The target is a transcriptional regulator from Micrococcales, possibly a single domain of the protein.

Target sequence: MPELAVNEVLHAPVRLNIMAALASIGPGDRISYSRLQEVLEVTSGNLTSHLRKLEEAGYIHQEKRFVKRSPVTEVRLSKRGLREFDSYIEQLRGFLDGVDECRTQTSGHPHDARTR

Starting nanobody, numbered sequentially along the chain: QVQLVETGGGLVQTGGSLRLSCKASGRTPYIAAMGWFRQAPGKERDFVAKIKASSGTTTYADSVKGRFTISRDNASNMVYLLMNNLKPEDTAVYYCAAFVNPLALSNEAKKYLYWGQGTQVTVSS

Predicted structure:
Amino acid sequence: MPELAVNEVLHAPVRLNIMAALASIGPGDRISYSRLQEVLEVTSGNLTSHLRKLEEAGYIHQEKRFVKRSPVTEVRLSKRGLREFDSYIEQLRGFLDGVDECRTQTSGHPHDARTR
Amino acid sequence: QVQLVETGGGLVQTGGSLRLSCKASGRTPYIAAMGWFRQAPGKERDFVAKIKASSGTTTYADSVKGRFTISRDNASNMVYLLMNNLKPEDTAVYYCAAFVNPLALSNEAKKYLYWGQGTQVTVSS
Repeated sequence: MPELAVNEVLHAPVRLNIMAALASIGPGDRISYSRLQEVLEVTSGNLTSHLRKLEEAGYIHQEKRFVKRSPVTEVRLSKRGLREFDSYIEQLRGFLDGVDECRTQTSGHPHDARTR
Repeated sequence: QVQLVETGGGLVQTGGSLRLSCKASGRTPYIAAMGWFRQAPGKERDFVAKIKASSGTTTYADSVKGRFTISRDNASNMVYLLMNNLKPEDTAVYYCAAFVNPLALSNEAKKYLYWGQGTQVTVSS
């Protein structure tokens, strides 16, 4: 029965941040590996490992190019990756809305706290 | 992509006030924070203030704390910088910027993915 079904690929903090950055860009555009590393404040080994996992899941594409004789890896979101990210965020939002409803009913001014 | 457009710059006397506005458009649900930076001639972009999209938590550079106020209107995707008690050293091009990493907020300009074109603020003696 329905419990929060967590997308384990997206549930990692670093991978969530990668996908958030890529989702802000959109599936039609690219960002360089070095720019993404700078924005996310991660080590190159850590970023490379997480990008591989996202690519294996089909959520991103990595393409190697040369710019001014230097190798540049570019990263972009796949259409499937965008759908899965938006679905994951929607599930989280639904969970958080349920928590807020519970807090509103139980965590308002506790009327009985003064009489206890 | 996210687009940012600043308005509200201009010339003002020392001690005066000015309000800058920044309109965000495009893929705005994916922004984690918005902020303001400023750049005087020959200098790097310096952090001024930021506001977190989820909580509204504000952070200010020491040089503007108590004089500047950042605020956000979520319904219109607007961020404002109210600048009071302006000084000549506040003269700069002011840039709106957007940060997308929800887990690690930063005051470093290079960490902000999106930027406006800037608006000039000149404070005369």

All structures and binding outcomes here are computed predictions, not measurements.

The binder's L103, in CDR3, rests against P13 and N17 of the target. What happens when the mutation L103Y puts an aromatic ring there? Predicted affinity falls, so the starting design remains the parent, the best design so far and the one the next step builds on. The variant cannot be placed reliably on the target, leaving its contacts unknown. One possible reason is that tyrosine is too bulky for this spot.

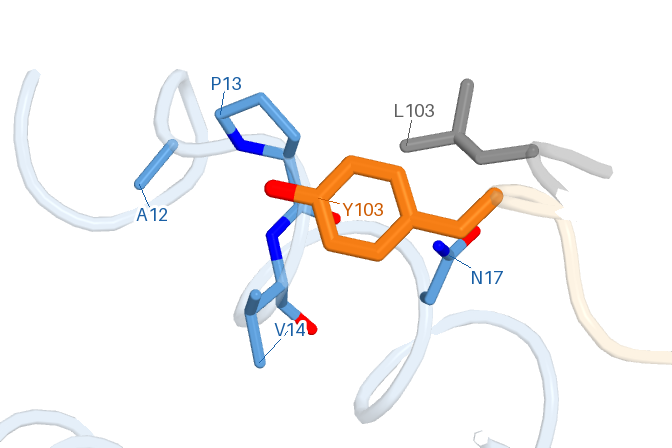
L103Y overlaid on the parent's pose near target A12, P13, V14 and N17, with the old side chain in gray, the new one in orange and target residues in blue. These views use one predicted model apiece and draw its polar contacts as dashes; only those that persist from model to model count as bonds in the text.

K111, also in the binder's CDR3, lies against target E38, V39 and E41 and forms a salt bridge with E41. How does K111D fare? Predicted affinity falls sharply, and the parent stays. No dependable model of the complex emerges, but an aspartate here would add negative charge beside two target glutamates, so repulsion is a likely cause.

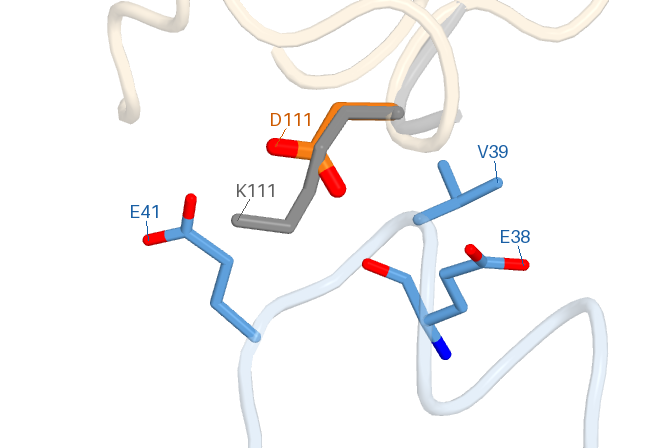
K111D overlaid on the parent's pose beside target E38, V39 and E41.

In CDR1, the binder's Y30 touches target A23, S24 and F85 and hydrogen-bonds to D86. What does Y30K do? It brings a large fall in predicted affinity and is discarded. Its binding mode is uncertain. Lysine could in principle pair with an aspartate, but its flexible, charged side chain probably cannot reproduce a flat ring tipped with a hydroxyl.

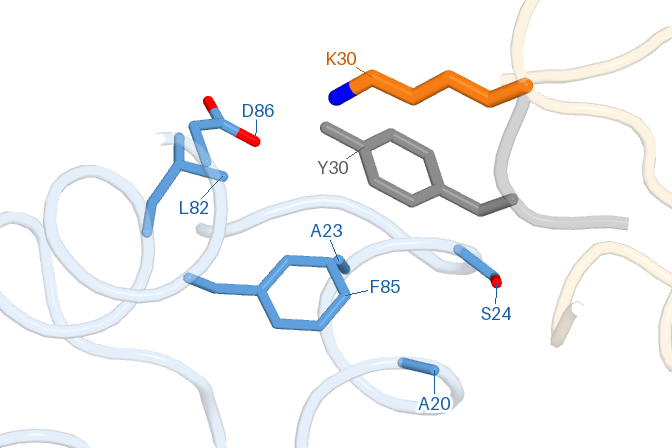
Y30K with target A23, S24, F85 and D86 nearby.

The binder's N101, in CDR3, hydrogen-bonds to target N17 and touches both N17 and L40. What follows when N101D is combined with Y30F, at the tyrosine that bonds to target D86? Predicted affinity falls steeply, the pose is unresolved, and neither mutation is kept. Each removes a hydrogen-bond donor, and N101D also adds a charge, but this step cannot apportion the loss between them.

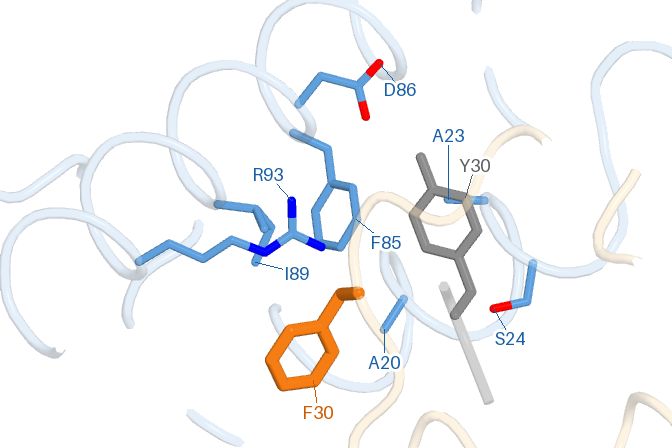
Y30F, from the double mutant, near target A23, S24, F85 and D86.

Further along the binder's CDR3, L113 makes a hydrophobic contact with target I25. What is the effect of L113Q? Predicted affinity falls far below the parent's, and leucine stays. The new contacts cannot be read with confidence. Glutamine's amide needs hydrogen-bond partners, and the side chain of an isoleucine offers none, which may explain the loss.

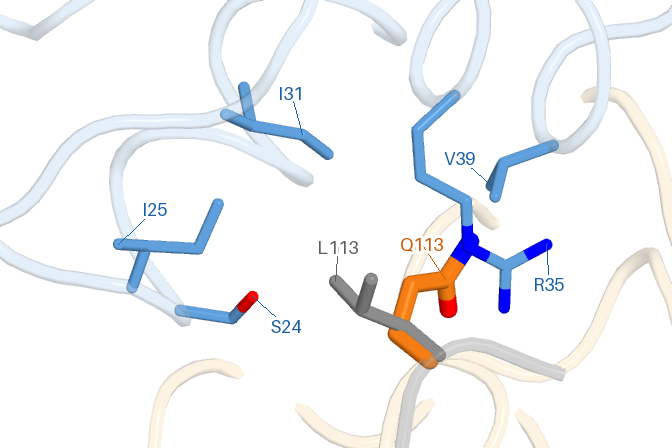
L113Q overlaid on the parent's pose among target S24, I25, I31, R35 and V39.

The binder's Y112 hydrogen-bonds through its backbone to target R35. How does the complex respond to Y112R? Predicted affinity falls heavily, so the mutation is dropped, and no trustworthy pose remains to inspect. Arginine has the same backbone atoms, so the lone parental contact does not explain this. A positive charge near R35 may be unwelcome, or the tyrosine ring may help shape CDR3.

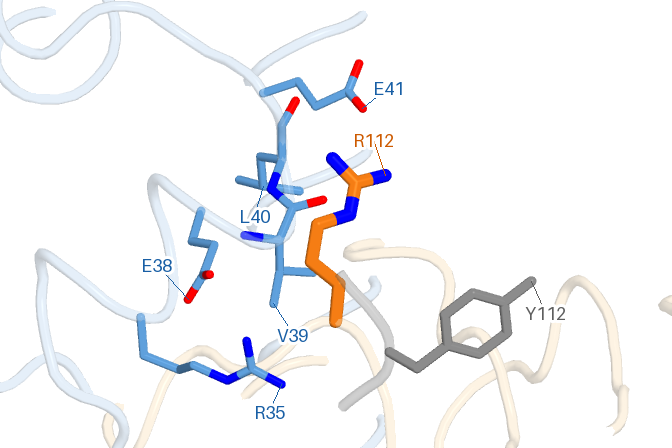
Y112R overlaid on the parent's pose near target R35, E38, V39, L40 and E41.

Back at the binder's Y30, with its contacts to target A23, S24, F85 and D86, what comes of Y30L? The result is a large fall in predicted affinity, and the parent is unchanged. The pose is again in doubt. Leucine is hydrophobic enough to suit an alanine and a phenylalanine, but it is shorter than tyrosine and has nothing to offer D86, so nonpolar contact alone seems insufficient.

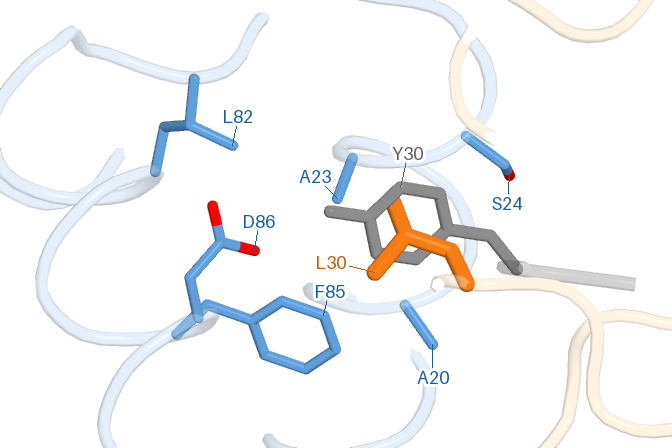
Y30L in the neighborhood of target A23, S24, F85 and D86.

Y30F on its own keeps the binder's ring that lies against target A23, S24 and F85 and removes the hydroxyl that bonds to D86. Where does that leave the design? Predicted affinity falls sharply, with no reliable placement, and tyrosine is retained. Since only the hydroxyl differs, the bond to D86 probably matters a great deal. This mutation is also enough to produce a loss like the double mutant's, leaving the effect of N101D unknown.

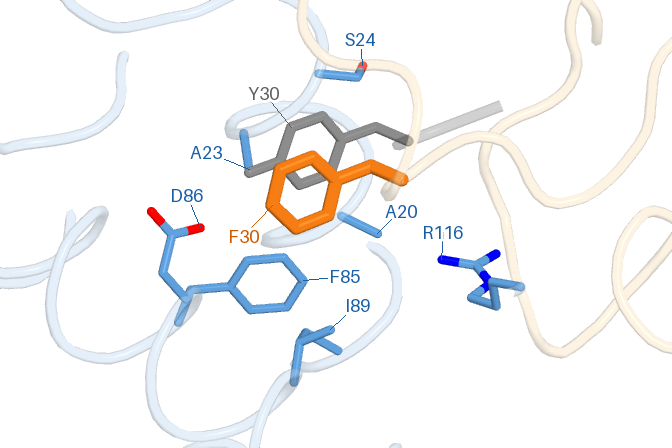
The single mutation Y30F with target A23, S24, F85, D86 and I89.

Histidine has a ring and can donate a hydrogen bond. What happens when Y30H puts it in the binder opposite target F85 and D86? Once more predicted affinity falls by a wide margin, and the variant is set aside. Its contacts are uncertain, but histidine's donors sit closer to the backbone than tyrosine's hydroxyl does. Reach and geometry appear to count as much as the ability to bond.

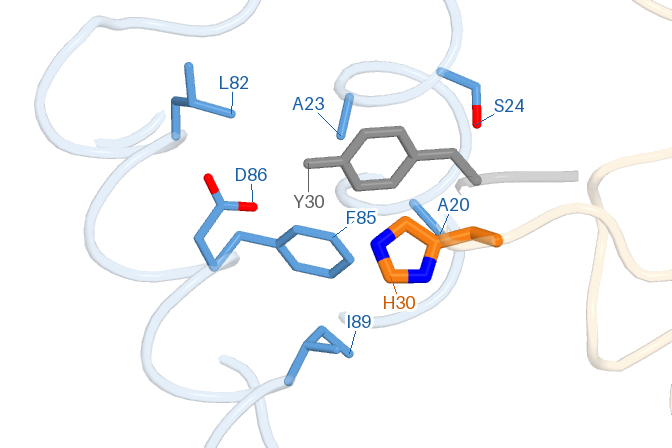
Y30H shown with target A23, S24, F85 and D86.

What about L103F, at the binder leucine that touches target P13 and N17? Predicted affinity falls, and the parent stands. The model does not settle on a convincing pose. With phenylalanine and tyrosine faring alike, the likely trouble is the large ring they share.

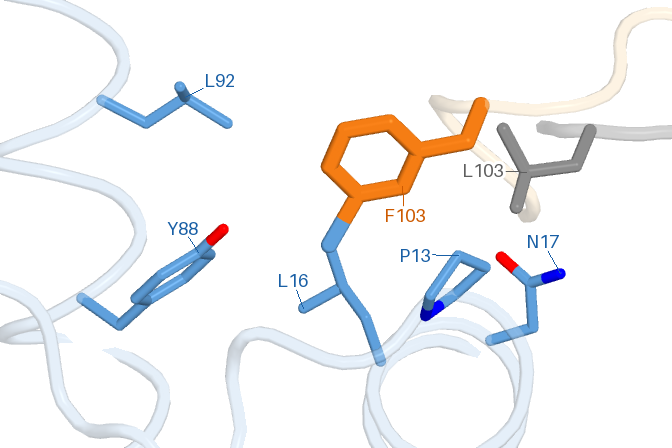
L103F near target P13, L16, N17, Y88 and L92.

L103N replaces that same binder leucine, next to target P13 and N17, with a polar side chain of similar size. Which way does this step go? Predicted affinity rises, and the L103N design becomes the parent. The asparagine gives up the contact with P13, stays against N17 and hydrogen-bonds to it. Amides can both donate and accept hydrogen bonds, so a compact one plausibly suits N17 better than leucine or an aromatic ring does.

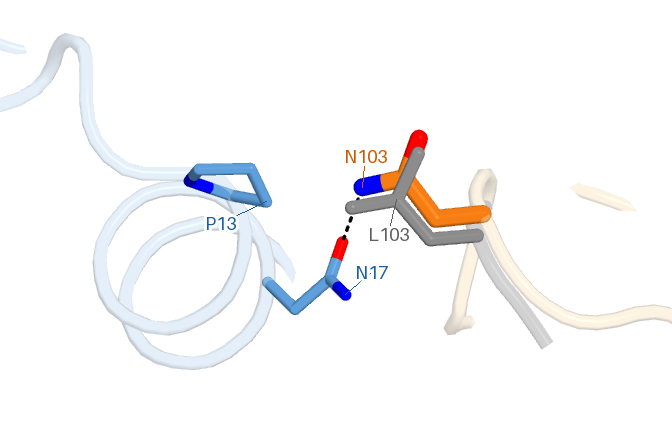
L103N alongside target P13 and N17.

The binder's Y114 lies against target S24, hydrogen-bonds to it, and also bonds to the backbone of S24 and I25. What does Y114I change? Predicted affinity holds about level, and the parent keeps its tyrosine. Isoleucine loses those hydrogen bonds but touches both S24 and I25.

The binder's N-terminus also rearranges. Its Q1 trades backbone bonds with target S24 and I25 for one with A23, and its V2 gains a backbone bond and a contact with S24, while its R27 loses a bond to the backbone of A23. These gains and losses may roughly cancel.

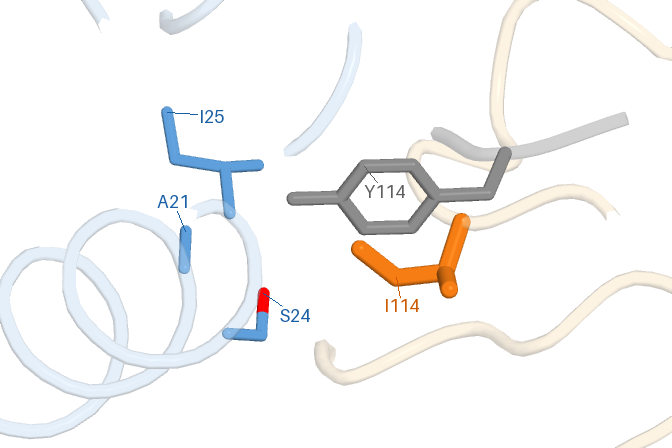
Y114I with target A21, S24 and I25.

How does the design fare with K111I, at the binder lysine that touches target E38 and V39 and forms a salt bridge with E41? Predicted affinity rises, and the mutation is carried forward. Isoleucine touches only E41, but its surroundings change. In the binder, S106 and the backbone of L105 now hydrogen-bond to target E41, E108 no longer sits close to that like charge, and L113 loses a contact with target R35.

The salt bridge is evidently dispensable, and the gain may come from CDR3 settling differently around E41. This also suggests that K111D suffered from the acid it added more than from the lysine it removed.

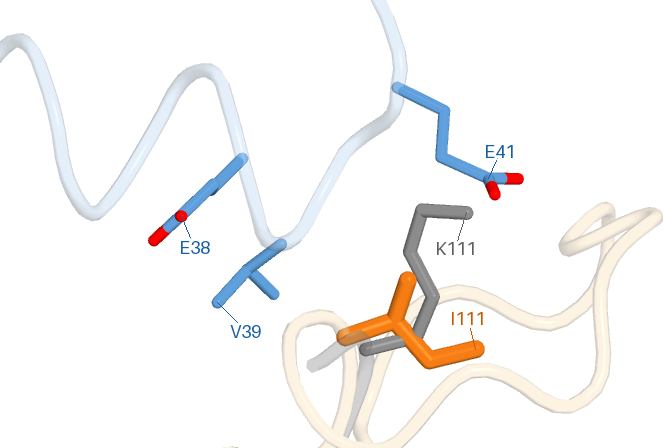
K111I beside target E38, V39 and E41.

The parent now carries L103N and K111I, and its Y30 still touches target A23, S24 and F85 and bonds to D86. What does Y30L do in this setting? Predicted affinity falls steeply again, with no credible pose, and the mutation is rejected. The changes in CDR3 apparently do not make up for losing the CDR1 tyrosine.

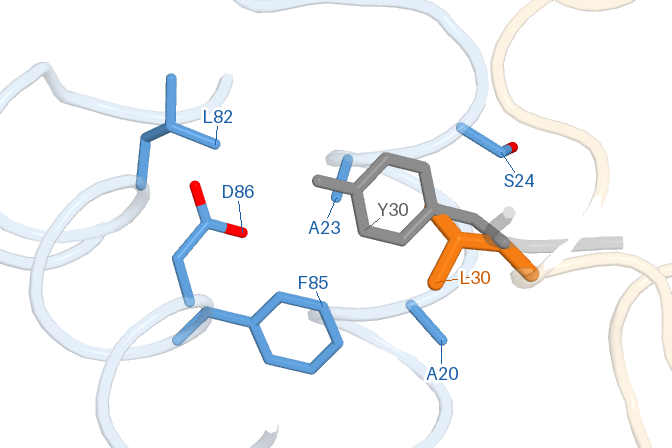
Y30L in the updated parent, near target A23, S24, F85 and D86.

What is the result of Y112K, at the binder residue whose backbone bonds to target R35? A large fall in predicted affinity leaves the parent in place. The variant's contacts are uncertain. Lysine and arginine both add positive charge and both remove the ring, so either repulsion from R35 or lost support for the loop could be responsible.

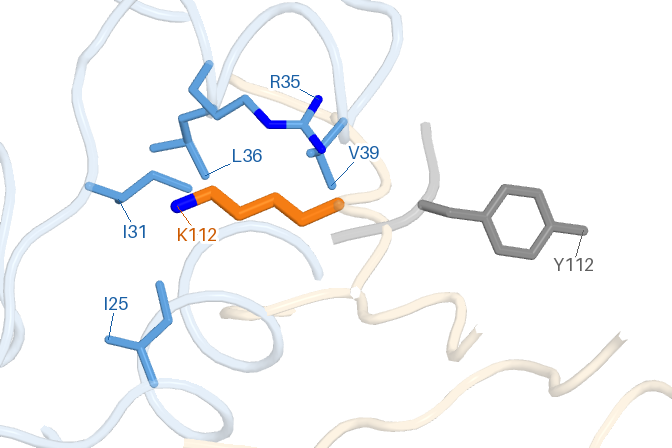
Y112K overlaid on the parent's pose near target I25, I31, R35, L36 and V39.

In the current parent, the backbone of L105 bonds to target E41, and L113 sits against target I25 and V39. What happens when L105Q and L113M are made together? Predicted affinity rises, and both mutations join the parent. Q105 keeps the backbone bond and M113 touches the same two residues, so the contacts do not explain the gain, and neither mutation can be credited alone. Methionine does preserve the hydrophobic character that glutamine lacked at position 113.

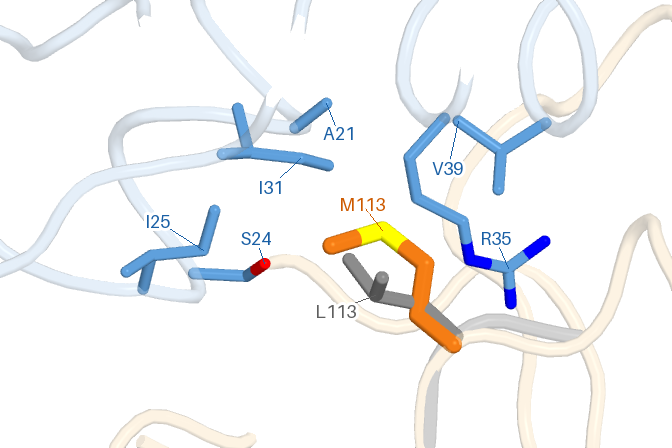
L113M, from the double mutant, among target A21, I25, R35 and V39.

The binder's P102 rests against target N17. What does P102I bring? Predicted affinity rises, and the mutation is kept. The backbone of I102 now hydrogen-bonds to N17, and the binder's M113 gains a contact with target A21. Proline has no backbone NH and restricts a loop's shape, so the benefit may come more from freeing the backbone than from isoleucine's side chain.

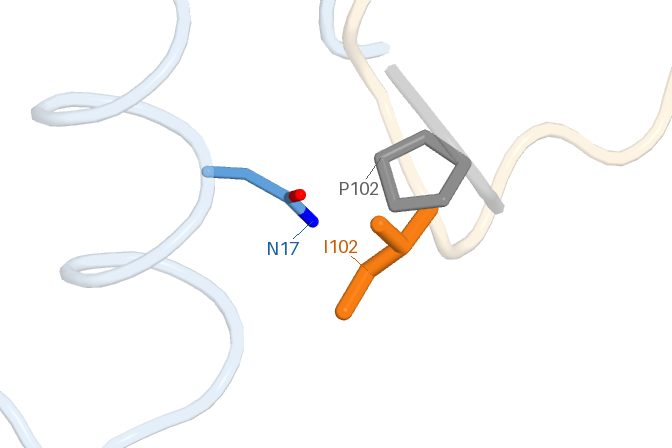
P102I next to target N17.

That design is the best overall. It carries P102I, L103N, L105Q, K111I and L113M, all in CDR3, and has a confidently modelled interface with predicted affinity far above that of the start.

Final sequence: QVQLVETGGGLVQTGGSLRLSCKASGRTPYIAAMGWFRQAPGKERDFVAKIKASSGTTTYADSVKGRFTISRDNASNMVYLLMNNLKPEDTAVYYCAAFVNINAQSNEAKIYMYWGQGTQVTVSS

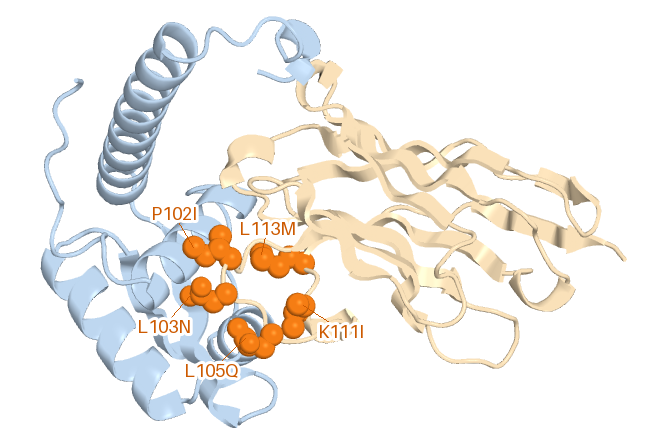
The whole final complex, with the target in pale blue, the binder in pale orange and the side chains that differ from the start as orange spheres.

For this target, the predictions favor tyrosine at binder position 30, with its ring against target A23, S24 and F85 and its hydroxyl reaching D86. Lysine, leucine, phenylalanine and histidine all substitute poorly. Around target N17, they favor hydrogen-bond partners: the binder's N101 and a non-proline backbone at 102. Position 103 does better with a small amide than with an aromatic ring, although N103's own bond to N17 is absent from the final model.

Near target E41, the models favor uncharged isoleucine at binder position 111, with hydrogen bonds supplied by S106 and the backbone of 105. Position 113 suits a hydrophobic side chain, such as methionine against target A21, I25 and V39, while Y112 is best retained beside target R35. The binder's Q1, R27 and Y114 hold the region around target S24, where position 114 also tolerates isoleucine. The changes the predictions most disfavor are replacing Y30 or placing an acid at 111, a positive charge at 112 or a polar amide at 113.